# An antibody Fv against SpoAB

The target is stage III sporulation protein SpoAB from Dorea, possibly a single domain of it: MIKAIGAVMVILAGSGWGMLQAAKIEECYRQMRYLRKLIFRIRSEIRYSRRVLPEAFLSVGSEAQEPYKMWLLSLYERLENRQGTSLAGIWEEETRTHLPVIGIPQDMLESLIRLGGELGTIDIEMQVRTLDLYLEQMEQKMEDMRTEQKEKIRLYQCIGVTGGVFLAIILL

The starting Fv, with each chain numbered sequentially and its residues marked H: or L: (target residues have no prefix): VH: EVQLVESGGGLVQPKGSLKLSCAASGFTFSDYYMNWVRQAPGKGLEWVARILTKSLNYVTYYADSVKDRFTISRDDSQSMLYLQMNNLKTEDTAMYYCVRDGFNYWGQGTSVTVSS VL: DIQMTQSPASLSASVGETVTITCRASGNIDGQLAWFQQKQGKSPQLLVYNANKLIDGVPSRFSGSGSGTQYSLKINSLQPEDFGSYYCQHETLTTSTFGGGTKLEIK

Co-folded model of the target and the binder:
């Protein structure tokens, strides 16, 4: 009786772990989609209104959810104050401070940080083009992620259930 | 002042060909993506094609309705945009507009009529 | 590809009325939507980008709103110069799609 109850609880714990791993994959994709939306809005502010970058960050940041809101509003404030560093330096510091928690792939986060180095020394027309290149990278990465998503989710769920069953057998 | 002036429209028979031109001035043409948009008489707007800049390898995109029949091209040295239209159909009858990236600057349009 | 369905196809209103034109996307476009005005015999003019941002010089009686798949253009206190056709547009790097248009006629 007690061993059978323990075996059931171990199997349920393994299955729960698999479901949590699947949820992490889905959250990563959702964060990539939201970031892409924000980058596209920054692009539109530059393109249509010919806003300088700090004004675009303020406009988009005012409507964004956390942690992206603090990221963009901090960029705005630091750029308006021009406190001793370039746009690239400010962008790197704020991006590394605010965005690792969103859990996107590390290669995409590093590419985002490099983007700031490219934006700070170019005119408005080139800024739009630079943002388009990053958006294309994001779109390709998201397509790759979508292709793999269903199989990875199923795999982690199977590992969780199978692992739980295996541990339950050992404990008997 | 940004100006876009289309030319090359006219009457053409079905399955014929026509090449439209757009002369651009008042801005650095090579920095902008360029588009063609058409409007059939009494109908709405339909995007036709886009061509990107040299830094993006002049990649082109087309609406499904014109794919494989139309070819967009540009000459950055002359600030000219082109649309080569082949195998024309009566449904291609429209006013064709040259449009700069952002869609905030449009030419006056050139009329194309495909009729037997 | 995303398709845009615009309604109504035509609309009659008196000067001073408030009208709303709607645009529905076939999928979530995340606010990547623009509104254009085309007066008779003229090229289209951009009014709104990013669903709710007015281009400089556009009167404040115009406003855009919406999210996800459903968007609206509202014109408060209609003026005689607002007569014409209105189009919504969704744009990505690779494609652009216009709505079917709304003809606004003044009674």
């Amino acid at each position: 009786m007690i061993k059978a109850i323990g075996a059931v609880m171990v199997i349920l714990a393994g299955s729960g772990w698999g479901m949590l791993q699947a949820a992490k994959i889905e959250e990563c994709y959702r964060q990539m989609r939201y970031l892409r939306k924000l980058i596209f809005r920054i692009r539109s502010e530059i393109r249509y209104s010919r806003r300088v970058l700090p004004e675009a960050f303020l406009s988009v940041g005012s409507e964004a959810q956390e942690p992206y809101k603090m990221w963009l509003l901090s960029l705005y404030e630091r750029l308006e104050n021009r406190q001793g560093t370039s746009l690239a330096g400010i962008w790197e510091e704020e991006t590394r401070t605010h965005l690792p928690v969103i859990g996107i792939p590390q290669d995409m986060l590093e590419s985002l940080i490099r983007l700031g180095g490219e934006l700070g020394t170019i005119d408005i027309e080139m800024q739009v083009r630079t943002l388009d290149l990053y958006l294309e990278q994001m779109e390709q990465k998201m397509e790759d992620m979508r292709t793999e998503q269903k199989e990875k989710i199923r795999l982690y769920q199977c590992i969780g259930v199978t692992g739980g069953v295996f541990l339950a057998i050992i404990l008997l | 002042e940004v100006q876009l002036v289309e030319s090359g429209g006219g009457l053409v028979q079905p399955k014929g060909s026509l090449k439209l031109s757009c002369a651009a001035s008042g801005f650095t043409f090579s920095d902008y993506y360029m588009n063609w948009v058409r409007q059939a008489p009494g109908k709405g707007l339909e995007w036709v094609a886009r061509i990107l800049t040299k830094s993006l390898n002049y990649v082109t995109y087309y609406a499904d309705s014109v794919k494989d029949r139309f070819t967009i091209s540009r000459d950055d040295s002359q600030s000219m945009l082109y649309l080569q239209m082949n195998n024309l159909k009566t449904e291609d009858t429209a006013m064709y507009y040259c449009v700069r990236d952002g869609f905030n600057y449009w030419g006056q349009g050139t009329s194309v009529t495909v009729s037997s | 590809d995303i398709q845009m369905t615009q309604s109504p196809a035509s609309l009659s209103a008196s000067v001073g009325e408030t009208v709303t034109i709607t645009c529905r996307a076939s999928g979530n476009i995340d606010g990547q939507l623009a509104w254009f005005q085309q007066k008779q015999g003229k090229s289209p003019q951009l009014l709104v980008y990013n669903a709710n941002k007015l281009i400089d010089g556009v009167p404040s009686r115009f406003s855009g709103s919406g999210s996800g798949t459903q968007y609206s253009l509202k014109i408060n206190s209609l003026q005689p110069e607002d007569f014409g056709s209105y189009y919504c547009q969704h744009e990505t790097l690779t494609t652009s799609t216009f709505g079917g248009g709304t003809k606004l006629e003044i009674k």

All structures and binding effects here are computed predictions rather than laboratory measurements.

## Around target Phe40, Tyr48 and Arg129

What does changing H:Gly102 to Pro do? This CDR-H3 glycine only grazes Arg47 and Tyr48. The variant is a better predicted binder and becomes the template, the design that further changes build on. Proline packs against both residues, probably filling spare room, and may also stiffen the loop.

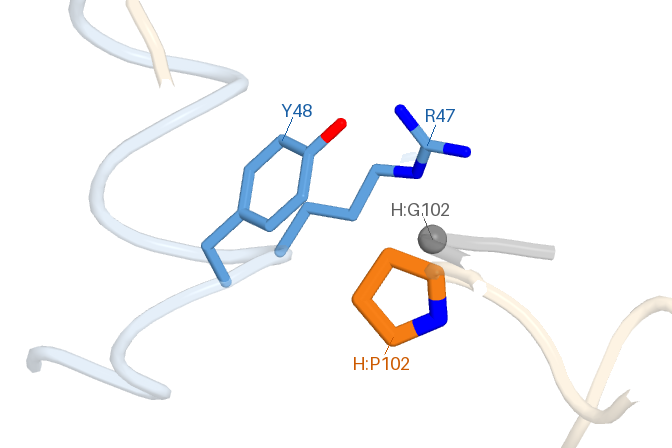
H:Gly102 to Pro beside Arg47 and Tyr48, with the old side chain gray, the new one orange and target residues blue. Dashes in these pictures mark polar contacts in a single prediction; only those that persist from model to model count as bonds in the text.

How does L:Gln32 to Arg fare? In CDR-L1, the glutamine rests against Phe40. The variant ranks far worse, and no reliable complex emerges. A long cation may be unwelcome near the target's Arg36, Arg43 and Arg47.

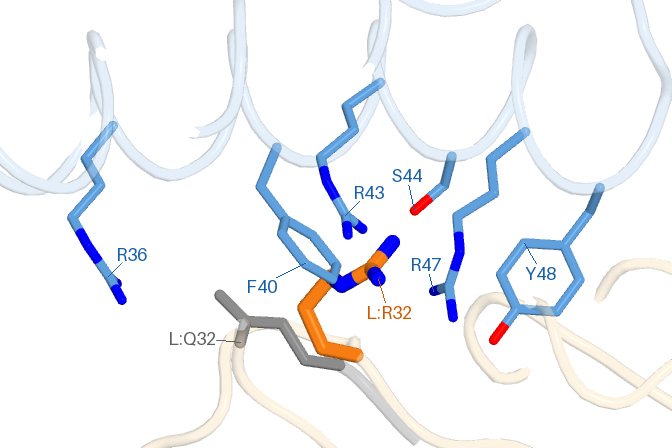
L:Gln32 to Arg, laid onto the template's pose near Phe40, Arg36, Arg43 and Arg47.

What about H:Thr53 to Arg? This CDR-H2 threonine packs against Arg129 and hydrogen-bonds to it. The result is a much poorer predicted binder with an uncertain pose. Repulsion between the two arginines is a likely cause.

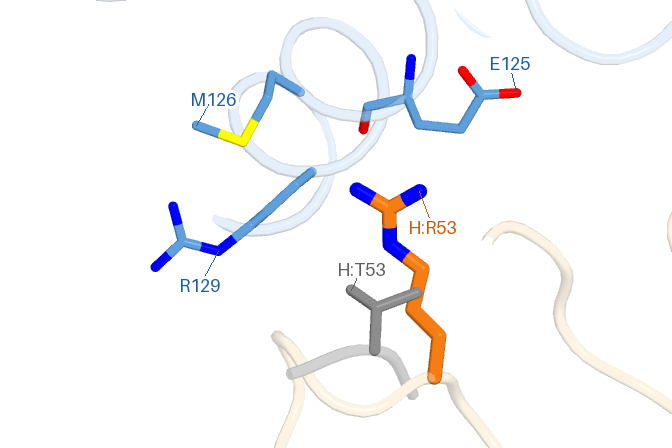
H:Thr53 to Arg near Glu125, Met126 and Arg129.

What happens with L:Gln32 to Ala, at the same Phe40 contact? This variant ranks worse. Alanine still touches the ring but presumably covers less of it. Of the three side chains tried here, the mid-sized, neutral glutamine does best.

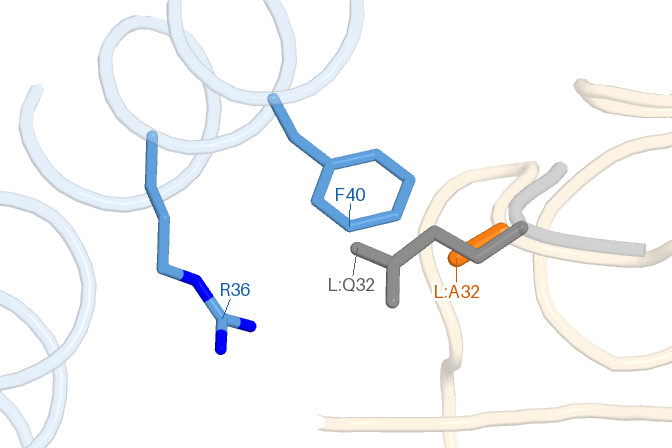
L:Gln32 to Ala beside Arg36 and Phe40.

## The first two heavy-chain loops

Does H:Tyr32 to Val make a difference? The CDR-H1 tyrosine lies against Glu125. The ranking stays about the same, and the template is unchanged. Valine makes no lasting contact with the target, which suggests that this packing contributes little.

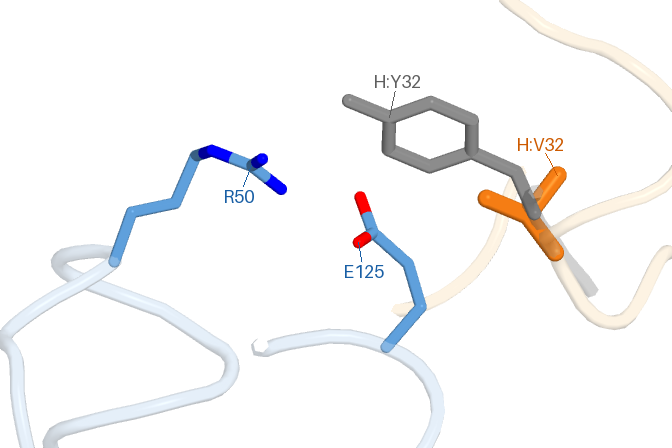
H:Tyr32 to Val near Arg50 and Glu125.

And next door, H:Asp31 to Asn? The aspartate packs against Glu125 and sits close to the similarly charged Asp123. The variant ranks about level with the template and is not kept. Asparagine removes the charge conflict, retains the packing and adds a backbone hydrogen bond to Arg129, apparently to little net effect.

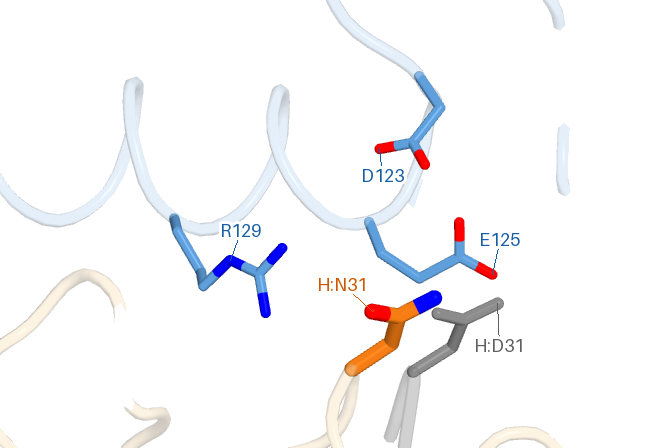
H:Asp31 to Asn with Asp123, Glu125 and Arg129.

What comes of H:Tyr33 to Leu? This CDR-H1 tyrosine leans on Arg129 and hydrogen-bonds to Asp132. The change gives a poorer predicted binder. Leucine, with no hydroxyl, only brushes Arg43 and Asp132. Other contacts shift: H:Asp101 gains a salt bridge to Arg43, while L:Glu91 loses its bridge to Arg47. The tyrosine probably helps hold the binder in register.

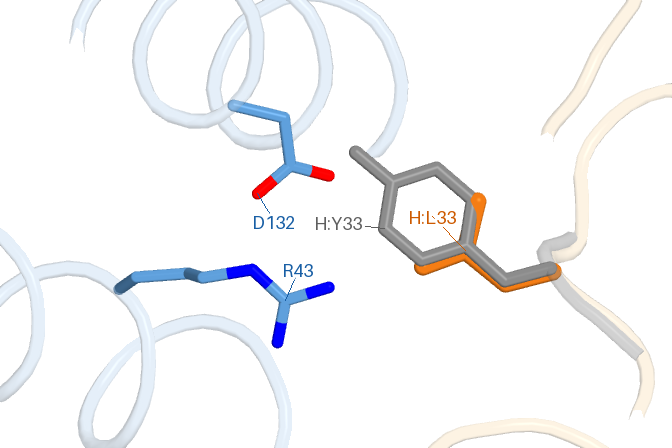
H:Tyr33 to Leu near Arg43 and Asp132, with the old binder laid onto the new pose.

How does H:Leu56 to Glu turn out? The CDR-H2 leucine packs against Arg129 and Leu133. The variant ranks far worse and has no dependable pose. Although glutamate could pair with arginine, this spot seems to need a nonpolar partner for Leu133 and the arginine's hydrocarbon stem.

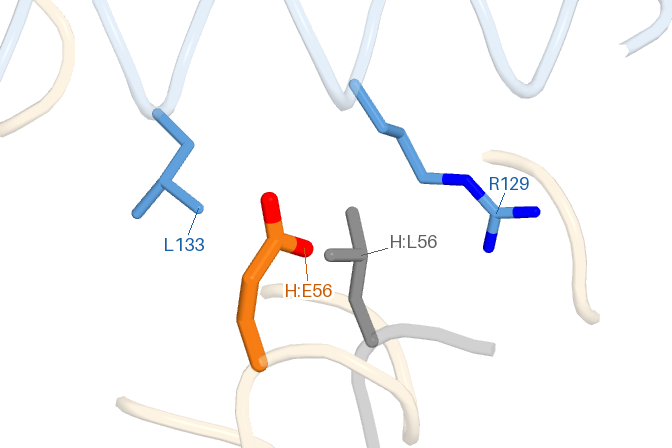
H:Leu56 to Glu beside Arg129 and Leu133.

What does H:Thr53 to Asp do to the threonine's packing and hydrogen bond with Arg129? This variant ranks better and becomes the template. Aspartate keeps the packing and forms a salt bridge, and H:Asp31 no longer sits close to Asp123. Given arginine's result here, complementing the charge of Arg129 is the likely benefit.

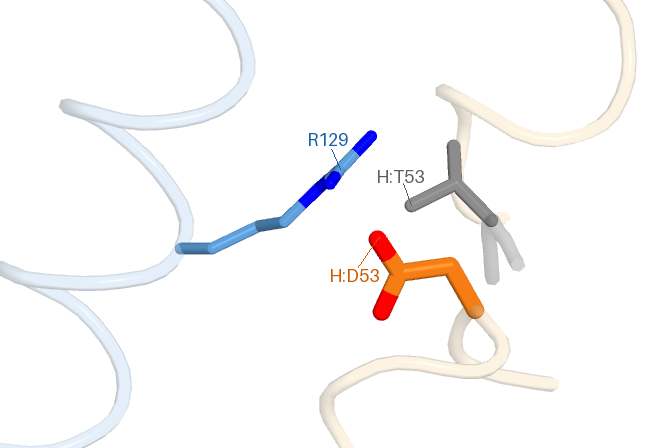
H:Thr53 to Asp beside Arg129.

## Loops of both chains

Where does H:Pro102 to Trp lead? The proline lies against Arg47 and Tyr48. The variant is a far poorer predicted binder, with no trustworthy pose. The space apparently holds more than glycine but much less than tryptophan.

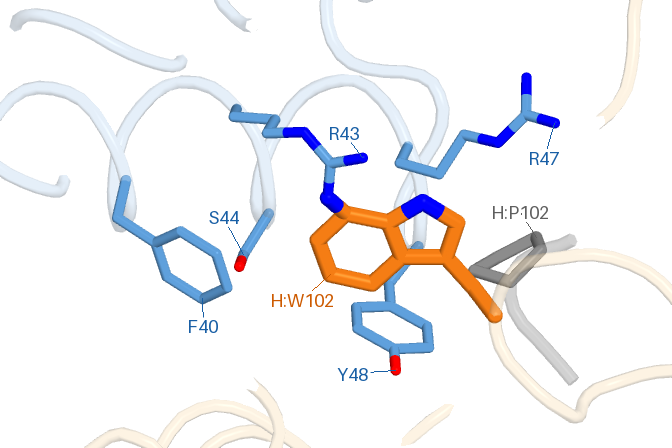
H:Pro102 to Trp among Phe40, Arg43, Ser44, Arg47 and Tyr48.

What is the effect of H:Ser55 to Trp? This CDR-H2 serine hardly reaches Arg129. The ranking is essentially unchanged, so serine stays. Tryptophan packs against Met126 and Arg129, but H:Tyr32 loses a hydrogen bond to Glu125 and H:Tyr33 its packing with Asp132. Gains and losses may cancel.

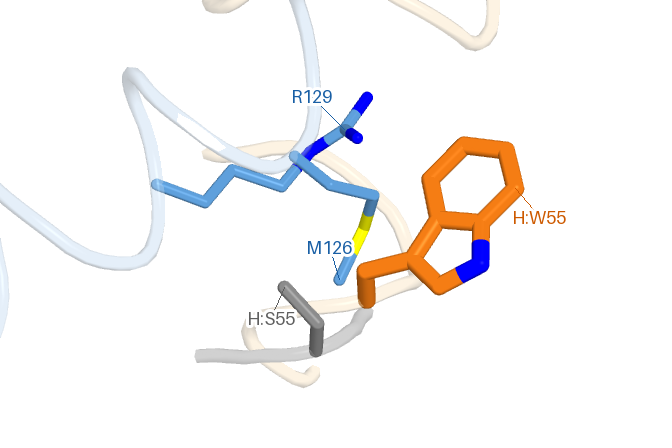
H:Ser55 to Trp beside Met126 and Arg129.

How about L:Gly31 to Tyr? In CDR-L1, the glycine makes only glancing contact with Arg41. The variant ranks far worse. Tyrosine touches Arg41 just as lightly, and L:Asp30 loses a salt bridge to Arg36. These contacts hardly explain so large a drop, though the loop may rely on glycine's backbone freedom.

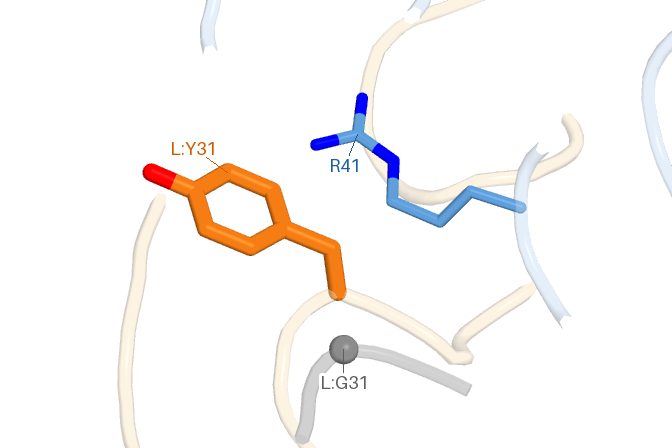
L:Gly31 to Tyr near Arg41.

What follows from H:Asp31 to Phe? In the current template, the aspartate packs against Glu125 despite their shared charge, and holds Arg129 by a backbone hydrogen bond and a salt bridge. The variant is a poorer predicted binder. Packing and backbone bond remain, but the bridge goes, as does the H:Tyr32 hydrogen bond to Glu125. Since asparagine was tolerated earlier, a small polar side chain may matter more than charge.

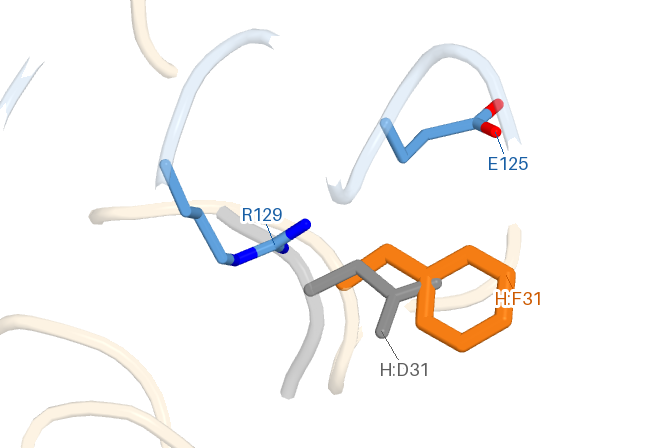
H:Asp31 to Phe with Glu125 and Arg129.

## Light-chain contacts and CDR-H2

What happens on changing L:Asp30 to Ile? This CDR-L1 aspartate forms salt bridges with Arg33 and Arg36 and rests against Lys37. The variant ranks much worse, and its pose is unresolved. Isoleucine cannot balance that positive cluster, so the change probably removes an electrostatic anchor.

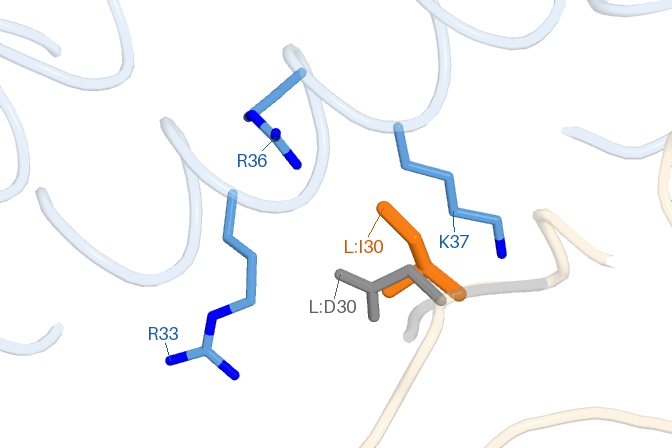
L:Asp30 to Ile facing Arg33, Arg36 and Lys37.

How does L:Tyr49 to Pro compare? This framework tyrosine packs against Ser44, Glu45 and Tyr48 and hydrogen-bonds to Glu45 and Ser49. The result is a far poorer predicted binder that finds no convincing pose. Proline lacks both the aromatic ring and the hydroxyl, and may distort the framework too.

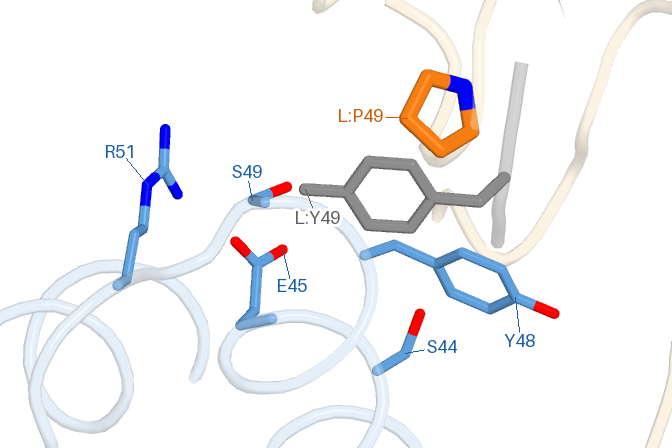
L:Tyr49 to Pro near Ser44, Glu45, Tyr48 and Ser49.

What does H:Leu52 to Arg bring? The CDR-H2 leucine has no consistent contact with the target. The variant ranks better and becomes the template. Arginine reaches Glu136 to form a salt bridge, the likely source of the gain. Nearby, H:Ser55 now packs against Met126 and H:Leu56 against Arg129. These gains seem to outweigh H:Arg50 approaching the positive Arg47, H:Asp31 losing its bridge to Arg129, and L:Ile55 leaving Tyr48.

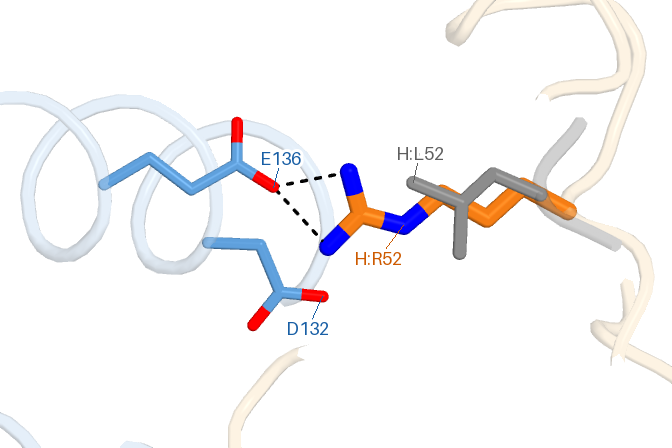
H:Leu52 to Arg near Asp132 and Glu136.

## The whole interface

The best design combines H:Gly102 to Pro, H:Thr53 to Asp and H:Leu52 to Arg. It ranks far better than the start, and its interface is predicted with confidence.

Its sequence: VH: EVQLVESGGGLVQPKGSLKLSCAASGFTFSDYYMNWVRQAPGKGLEWVARIRDKSLNYVTYYADSVKDRFTISRDDSQSMLYLQMNNLKTEDTAMYYCVRDPFNYWGQGTSVTVSS VL: DIQMTQSPASLSASVGETVTITCRASGNIDGQLAWFQQKQGKSPQLLVYNANKLIDGVPSRFSGSGSGTQYSLKINSLQPEDFGSYYCQHETLTTSTFGGGTKLEIK

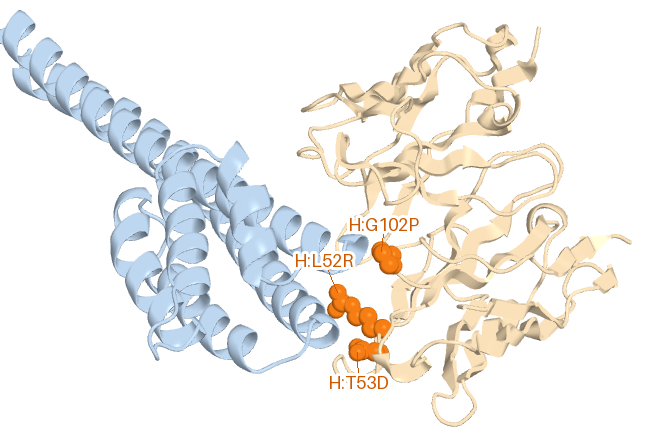
The final complex, with the target pale blue, the binder pale orange and side chains that differ from the start as orange spheres.

The predictions favor charges matched to individual partners on two helical stretches of the target: H:Asp53 for Arg129, L:Asp30 for the Arg33 cluster and H:Arg52 for Glu136. H:Asp101 and L:Glu91 also pair with Arg47, and L:Lys53 with Glu63, though none was varied.

For packing, they favor compact H:Pro102 against Arg47 and Tyr48, nonpolar H:Leu56 against Leu133, and neutral L:Gln32 against Phe40. H:Tyr33 at Asp132 and L:Tyr49 at Glu45 and Ser49 each supply a ring and hydrogen bonding. Positions H:32 and H:55 look more forgiving.

They disfavor positive charge at H:53 or L:32, negative charge at H:56, large rings at H:102, H:31 or L:31, and giving up L:Asp30, H:Tyr33 or L:Tyr49.